Designing a minibinder against MqsR

The binder covered a varied surface of MqsR, a bacterial toxin that cleaves mRNA. At one side lay a short helix rich in small polar residues. Beside it, strands displayed lysines, tyrosines and a methionine, and a neighboring loop offered another tyrosine.

Target sequence: MEKNTPHYDLAVIKADVRRLGSKAFTSTAKNDGQILGLNIEEMLTVIFELQGRMLYKSMTTYADHRVWQDVYHINSFGLEIYIKVTYRPGGGPPIISFKEKSQ

Starting binder, 76 residues in three helices: QQLTDAEVNARIRQFVQFARPIFNRYFEQNQMPEFFELLYALAIARGFSEDEILQVQDFFDDLVRRMEEERRRRQQ

Here is the predicted structure of the unmutated complex.
Amino acid sequence: MEKNTPHYDLAVIKADVRRLGSKAFTSTAKNDGQILGLNIEEMLTVIFELQGRMLYKSMTTYADHRVWQDVYHINSFGLEIYIKVTYRPGGGPPIISFKEKSQ
Amino acid sequence: QQLTDAEVNARIRQFVQFARPIFNRYFEQNQMPEFFELLYALAIARGFSEDEILQVQDFFDDLVRRMEEERRRRQQ
């Protein structure tokens, strides 16, 4: 399923990321940010720069069609960045993908 | 003892490389739900944590969507 509106509240996403700091990113997201030449503080800055108009699409996962993921595209630090945010159905911290948009 | 970020990334990269030919075969056959069922079973068999499984599933979810978009563009 797909939609052009966010499934998760961006203000809530930012609040969770603010609370978690570097722990908001998975090991793969940290590695992908490093490949882009960004440190953790710069990656956090990108998340806090997100705006609602930057939402590309919201869609369910293949692994579980009840789980939604919100995809944002943002230009920051001279890069075109793809950010995907997913929450588990039972709650808990967000799962954030962070990579170059062309990837 | 917890795995470091580097160790987790290495485990995931190796698993993705292993699973990529399997993914290609299932994608060509339009069997993506079956691929994700197999992916989960293979990750469990390798002793992946739930967080590692989610990251591997996320990788292939992204890949499948990019390959579906590329297929649509080539058919226009």
């Amino acid at each position: 399923m797909e939609k052009n509106t966010p499934h998760y509240d961006l203000a809530v996403i930012k609040a969770d990321v603010r609370r978690l700091g570097s722990k908001a990113f998975t090991s793969t997201a940290k590695n992908d940010g490093q490949i882009l030449g960004l440190n953790i503080e710069e990656m956090l800055t990108v998340i806090f720069e997100l705006q609602g108009r930057m939402l590309y699409k919201s869609m369910t996962t293949y692994a579980d069609h009840r789980v939604w993921q919100d995809v944002y595209h943002i230009n920051s630090f001279g890069l075109e960045i793809y950010i995907k945010v997913t929450y588990r159905p039972g709650g808990g911290p967000p799962i954030i993908s962070f990579k170059e948009k062309s990837q | 003892q917890q795995l470091t970020d580097a160790e987790v990334n290495a485990r995931i990269r190796q698993f993705v490389q292993f699973a990529r030919p399997i993914f290609n075969r299932y994608f060509e056959q339009n069997q993506m739900p079956e691929f994700f069922e197999l992916l989960y079973a293979l990750a469990i068999a390798r002793g992946f944590s739930e967080d590692e499984i989610l990251q591997v599933q996320d990788f292939f979810d992204d890949l499948v969507r990019r390959m579906e978009e590329e297929r649509r563009r080539r058919q226009q």

The binder's first helix met the target's helix around Ser27 and Thr28, and its second touched the target's Tyr62 loop. Its third made most of the contacts, facing target Lys84 and Lys99 with acidic side chains. All structures and changes in binding described here were computed, and none was checked by experiment. Each design was made by mutating the template, meaning the best design up to that point.

1. The first design combined V8K and D62E. Binder Val8 had rested against target Ser27, while Asp62 had hydrogen-bonded to the target's Tyr82 and formed salt bridges with its Lys84 and Lys99. Predicted affinity fell, and the starting design remained the template. No reliable binding pose emerged. Glutamate keeps the charge but reaches farther, which may have upset that network, although the lysine could equally have been responsible.

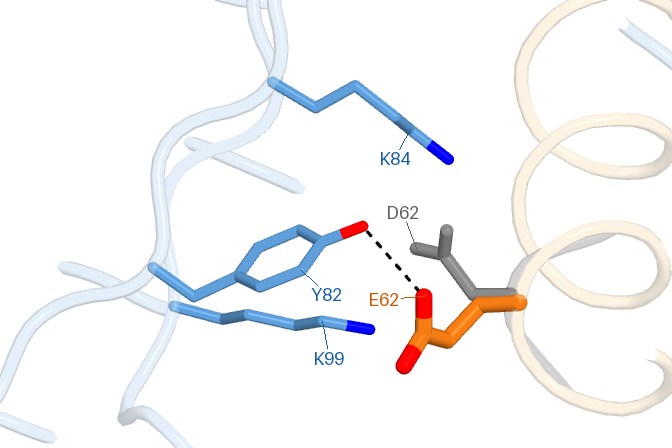
D62E is shown with target Tyr82, Lys84 and Lys99, with the old side chain in gray, the new one in orange and the target's residues in blue. The close-ups each come from a single predicted structure, whose polar contacts are dashed; some don't hold up in repeat predictions, and the text doesn't count them.

2. V64A and R66K changed the third helix, where Val64 had touched target Tyr62 and Arg66 had sat near the like charge of target Lys99. Predicted affinity rose, making this the template. Ala64 still met the tyrosine, and Lys66 grazed the target's Ser102 and Gln103. Binder Glu69 gained a hydrogen bond to target Tyr56, while binder Glu68 lost one to Tyr62. Less crowding and less repulsion were both plausible causes, which this design could not separate.

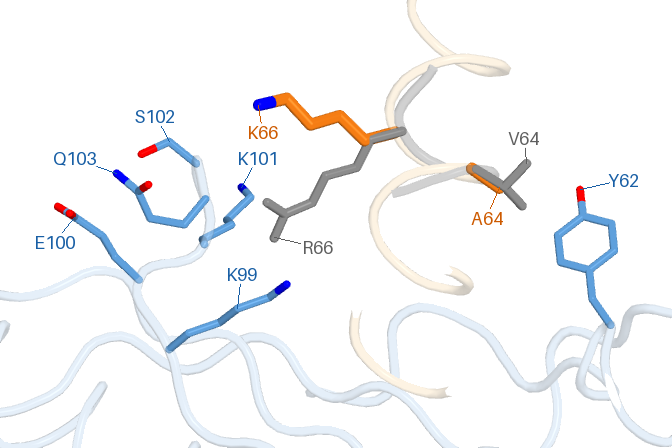
R66K and V64A are shown with target Tyr62 and the stretch from Lys99 to Gln103.

3. Q55N shortened a third-helix glutamine that had lain against target Thr26 and Thr28, hydrogen-bonding to Thr28 and to the backbone of both Ser27 and Thr28. Predicted affinity fell, so the glutamine stayed. Asn55 bonded to the two threonines but lost the packing and backbone bonds, and binder Ile12, Asp61 and Asp62 each lost a contact. Glutamine's extra methylene probably supplied the reach to the target's backbone.

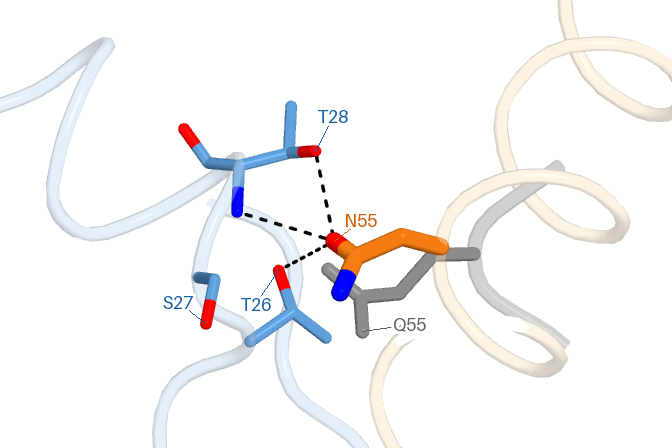
Q55N is shown with target Thr26, Ser27 and Thr28.

4. Q14A trimmed a first-helix residue that had made no lasting contact with MqsR. Predicted affinity was essentially unchanged, and the template was kept. The alanine made no steady contact either, suggesting that this position contributed little to the interface.

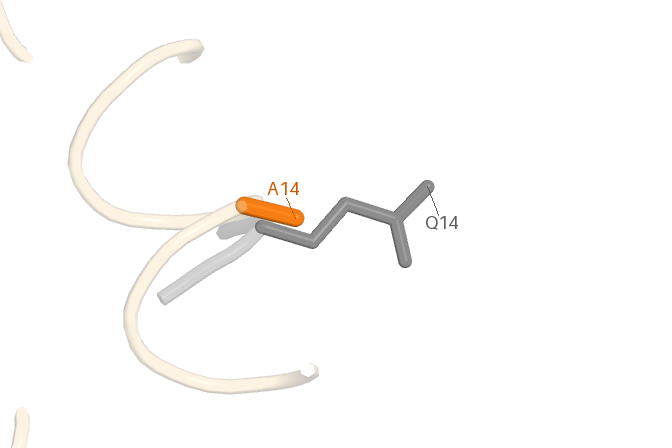
Q14A is shown, with no target residue near enough to draw.

5. In the first helix, I12N replaced an isoleucine that had leaned on target Thr28. Predicted affinity fell sharply, and the mutation was dropped. The binder could not be placed with confidence. A polar amide was probably a poor substitute for a branched hydrocarbon against the threonine, and asparagine also tends to weaken helices.

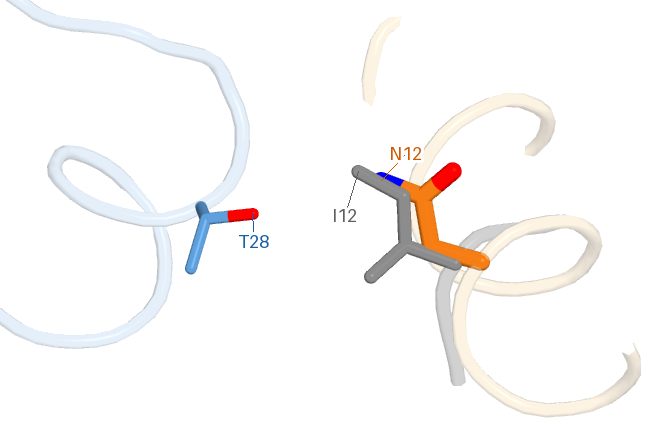
I12N is shown beside target Thr28.

6. A64M put a long, flexible side chain where the binder's alanine had touched target Tyr62. A steep fall in predicted affinity followed, and Ala64 was retained. There was no dependable pose to inspect, but a reasonable inference was that methionine needed more room than the space beside the ring allowed.

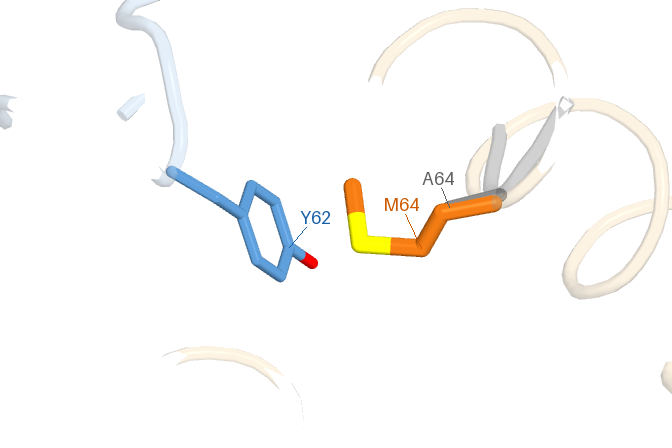
A64M is shown beside target Tyr62.

7. R65H exchanged a third-helix arginine that had packed against target Met59 and Tyr62 and hydrogen-bonded to the backbone of Thr60. Predicted affinity rose, and His65 entered the template. It preserved all those contacts, while binder Asp61 gained packing against target Thr61 and binder Arg72 formed a salt bridge with target Glu2. A compact, mostly neutral ring may have done arginine's job with less flexibility and less positive charge near a lysine-rich surface.

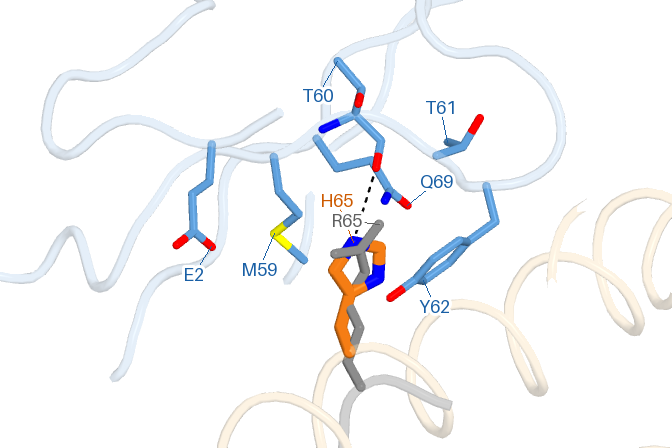
R65H is shown with target Glu2, Met59, Thr60, Thr61, Tyr62 and Gln69.

8. N9Y, E50Y, D62Y and A64M came together. Binder Asn9 had touched target Ser27 and Asn31 and bonded to the backbone of Ser27 and Thr28, whereas Glu50 had no regular partner. Asp62 had engaged the target's Tyr82, Lys84 and Lys99, and Ala64 its Tyr62. Predicted affinity fell a long way, and none was kept. No convincing complex was found. A64M had already been costly alone, and replacing two small polar residues with bulky rings may have added to the damage.

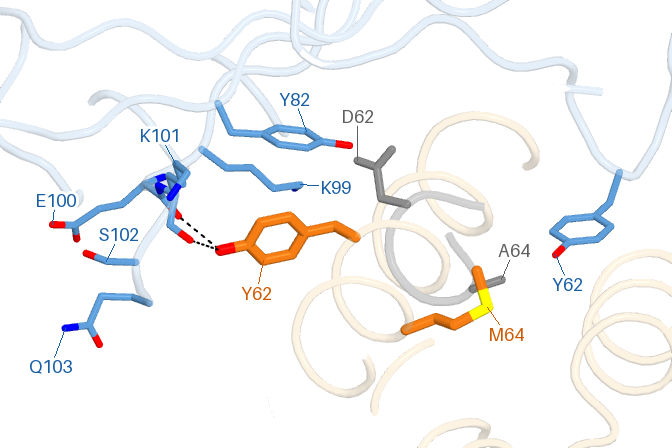
D62Y and A64M are shown with target Tyr62, Tyr82 and Lys99 through Gln103.

9. A64V restored the original valine in place of the alanine touching target Tyr62. With it, predicted affinity fell, so alanine stayed. Val64 still met the ring and binder Gln57 gained contact with target Ala63, but binder His65 lost its bond to the target's Thr60 backbone. Alanine had now outperformed both valine and methionine as single mutations, suggesting that a small residue let the helix settle against this loop.

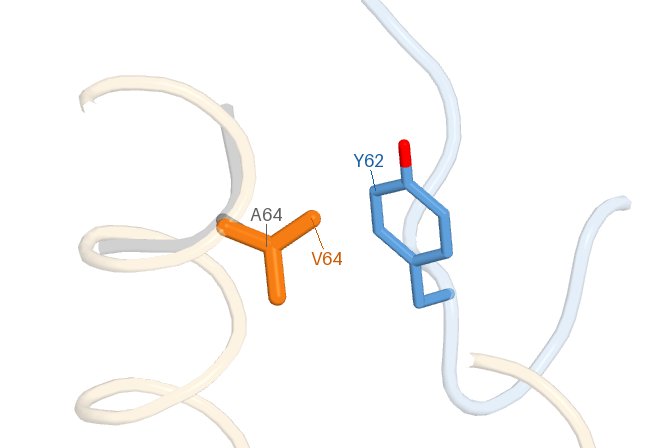
A64V is shown next to target Tyr62.

10. This design carried D5E, I12E, H65F and E68K. Binder Asp5 had hydrogen-bonded to target Ser27 and paired with Lys30, and Ile12 had rested on target Thr28. His65 had contacted the target's Met59, Thr60 and Tyr62, the last of which Glu68 only brushed. Predicted affinity fell heavily, leaving the template as it was. Without a trustworthy pose, the cause was uncertain. A charge at position 12 was one suspect, given I12N, and phenylalanine also lacks histidine's hydrogen-bonding nitrogens.

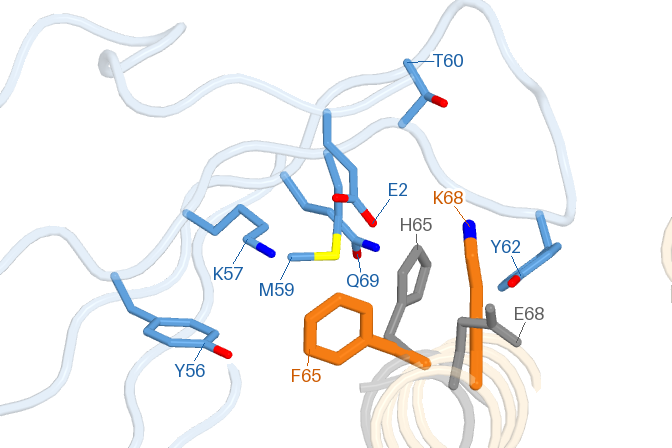
H65F and E68K are shown with target residues including Met59, Thr60 and Tyr62.

11. V8D placed an acid where the binder's valine had packed against target Ser27. Predicted affinity fell, and the mutation was set aside. Asp8 hardly reached the serine, and binder Asp5 and Asn9 lost their hydrogen bonds to it. New bonds from Asn9 to target Asn31 and from binder Gln55 to target Thr26 and Ser27 apparently did not compensate. Nonpolar contact here probably helped seat the first helix.

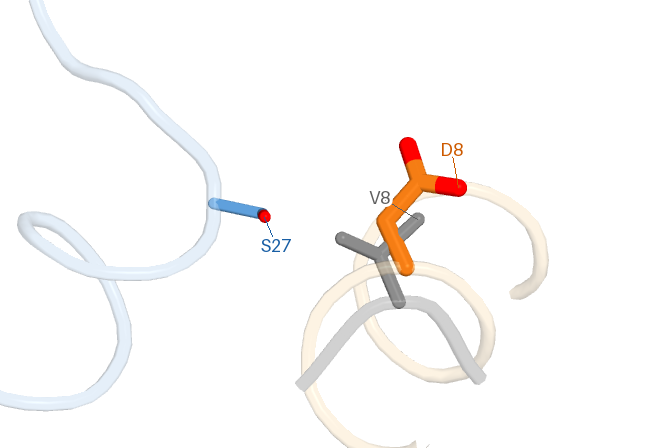
V8D is shown beside target Ser27.

12. V8Q was paired with D61F. Besides the contact of Val8 with target Ser27, these altered an aspartate that had touched the target's Thr61, hydrogen-bonded to its Gln69 and Tyr62 backbone, and formed a salt bridge with its Lys84. The fall in predicted affinity was large, and neither was adopted. The binder found no well-defined position. Phenylalanine could supply none of the aspartate's polar bonds, a likely cost, though V8Q may have contributed.

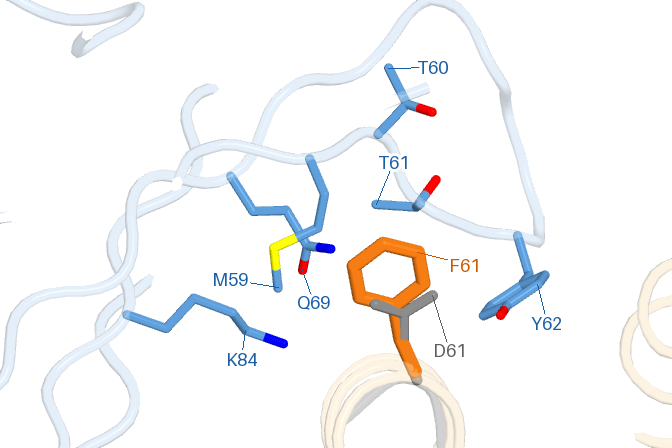
D61F is laid onto the template's pose, with target residues including Thr61, Tyr62, Gln69 and Lys84.

13. V8P and M32L changed the valine on target Ser27 and a second-helix methionine on target Tyr62. Predicted affinity fell, and the template stood. Leu32 maintained the tyrosine contact, but Pro8 only skimmed Ser27. Binder Asp5 and Asn9 lost their bonds to that serine, although binder Gln55 gained one. The resemblance to V8D pointed toward proline as the cause, without clearing leucine.

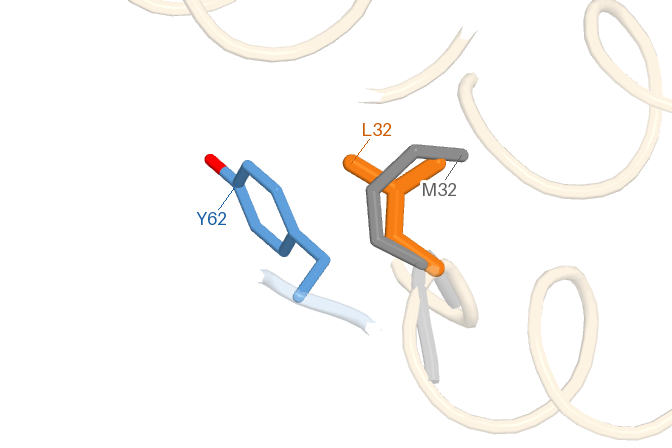
M32L is shown beside target Tyr62.

14. N9Q lengthened the asparagine that had touched target Ser27 and Asn31 and bonded to the backbone of Ser27 and Thr28. Predicted affinity held roughly level, and Asn9 remained. Gln9 packed against all three residues and hydrogen-bonded to Ser27 and Thr28, while binder Asp5 now bonded to Ser27 through its own backbone. However, binder Ile12 lost contact with Thr28 and binder Lys66 lost a bond to target Ser102, so gains and losses seemed to cancel.

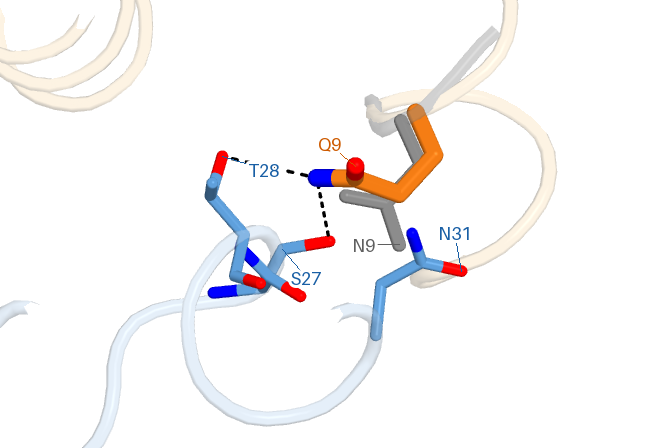
N9Q is shown with target Ser27, Thr28 and Asn31.

15. D5E, A10E, Q29A and L54R were introduced together. Binder Asp5 had engaged target Ser27 and Lys30, Leu54 had lain against target Arg88 and Ile95, and the other two had no stable partners. Predicted affinity fell steeply, and all four were discarded. Glu5 kept the packing and salt bridge but lost the hydrogen bond. Arg54 lost Ile95 and brought a positive charge close to Arg88, which was the most plausible cause, though it was not tested alone.

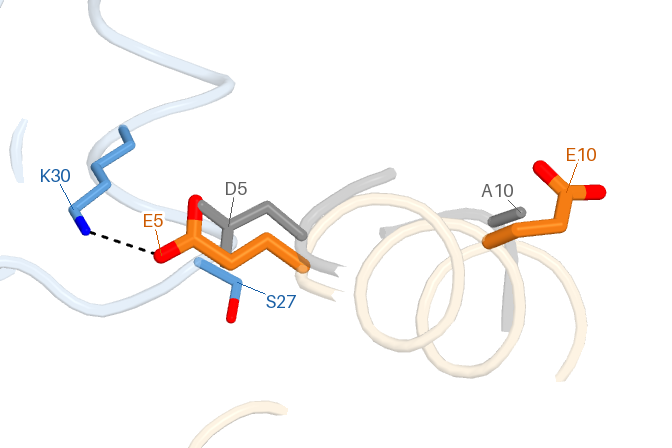
D5E and A10E are shown with target Ser27 and Lys30.

16. A41P put proline into the second helix, at a position with no persistent target contact. Predicted affinity rose, and this design became the template. Pro41 made no steady contact either. Binder Arg72 was no longer close to the like charge of target Lys57, while binder Lys66 lost its bond to the target's Ser102 backbone. These contacts did not clearly explain the gain.

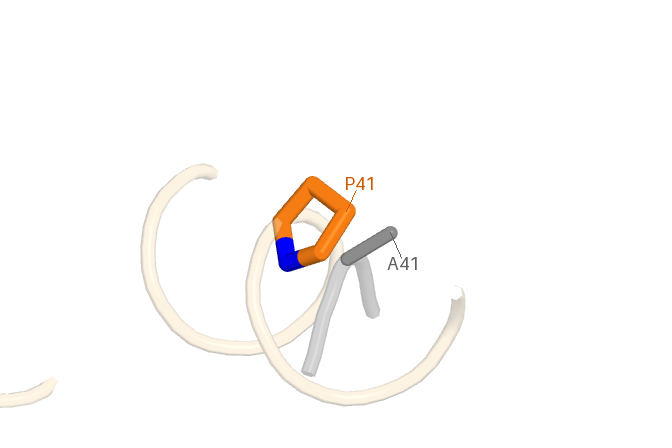
A41P is shown, with no target residue close enough to include.

17. The next mutations were N9Q, D58S, D61Y and K66S. Binder Asn9 had met the target's helix, and Asp58 had paired with target Lys84 and bonded to Ser97. Asp61 had contacted target Thr61, Tyr62 and Gln69, while Lys66 had touched target Gln103. Predicted affinity fell markedly, and the template was retained. The pose was too uncertain to interpret. Since N9Q alone had been neutral, removing two acids near Lys84 seemed the likelier cause, with K66S unresolved.

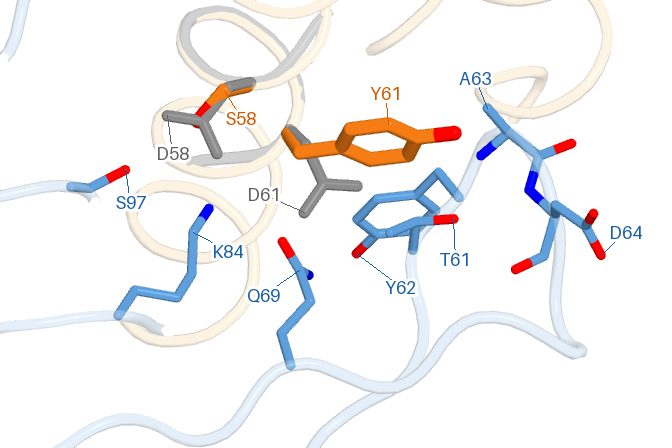
D61Y and D58S are laid onto the template's pose, with target residues including Tyr62, Gln69, Lys84 and Ser97.

18. V8I, I12V, N24D and F59I were combined. Binder Val8 and Ile12 had rested on target Ser27 and Thr28 respectively, while Asn24 and Phe59 had no consistent target contact. Predicted affinity rose, and all four passed into the template. Ile8 and Val12 kept their partners, and Asp24 had none. Ile59 now packed against Thr28, as did binder Asn9 and Arg13. Asn9 gave up its Ser27 contact and backbone bonds but bonded to target Asn31. Closer packing around the threonine may have helped, though no single mutation could be credited.

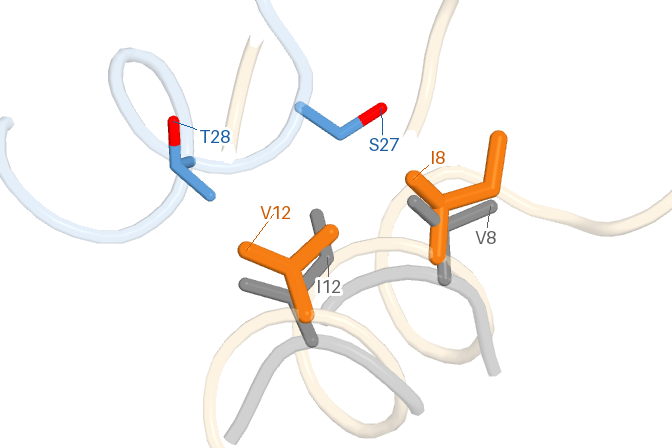
V8I and I12V are shown with target Ser27 and Thr28.

19. Q2E added a negative charge in the binder's N-terminal loop, where glutamine had made no sustained contact with the target. Predicted affinity stayed about the same, and the mutation was not kept. Glu2 found no partner either, and binder Asp62 lost its packing against target Lys99 at little apparent cost.

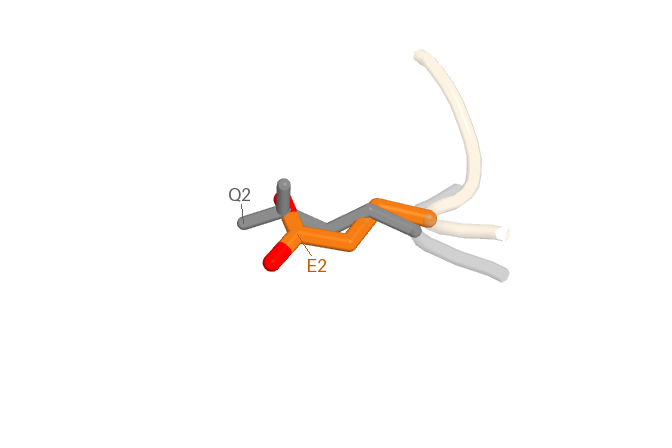
Q2E is shown, with no target residue near enough to appear.

Design 18 was the best overall, with a confidently modeled interface and a predicted affinity far above that of the start. It carried V8I, I12V, N24D, A41P, F59I, V64A, R65H and R66K.

Final binder sequence: QQLTDAEINARVRQFVQFARPIFDRYFEQNQMPEFFELLYPLAIARGFSEDEILQVQDIFDDLAHKMEEERRRRQQ

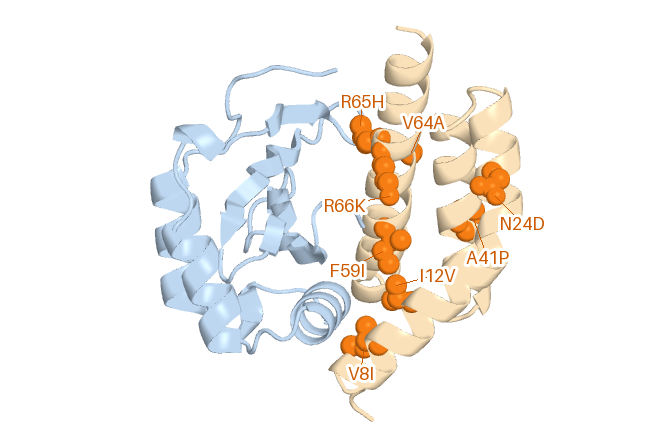
The whole final complex is shown with the target in pale blue, the binder in pale orange and the side chains that differ from the start as orange spheres.

Against the target's Ser27 and Thr28, the predictions favored branched nonpolar residues at binder positions 8 and 12, with Ile59 joining them in the best design. Glutamine at 55 reached the target's backbone where asparagine did not, whereas either amide served at 9. Across the target's strands, the favored designs kept aspartates at binder positions 58, 61 and 62, which together engaged target Lys84, Lys99 and nearby hydrogen-bonding groups. They also kept Asp5 by target Lys30 and Leu54 on target Arg88 and Ile95, although all five positions were changed only in combinations. At the target's Tyr62 loop, the preference was for alanine at binder position 64 and histidine at 65, with binder Met32 and Phe36 also against the ring.

The predictions argued against polar or charged residues at 8 and 12 and against added bulk at 64. More tentatively, they disfavored proline at 8, aromatic replacements for the central aspartates, and positive charge beside the target's Arg88 or Lys99.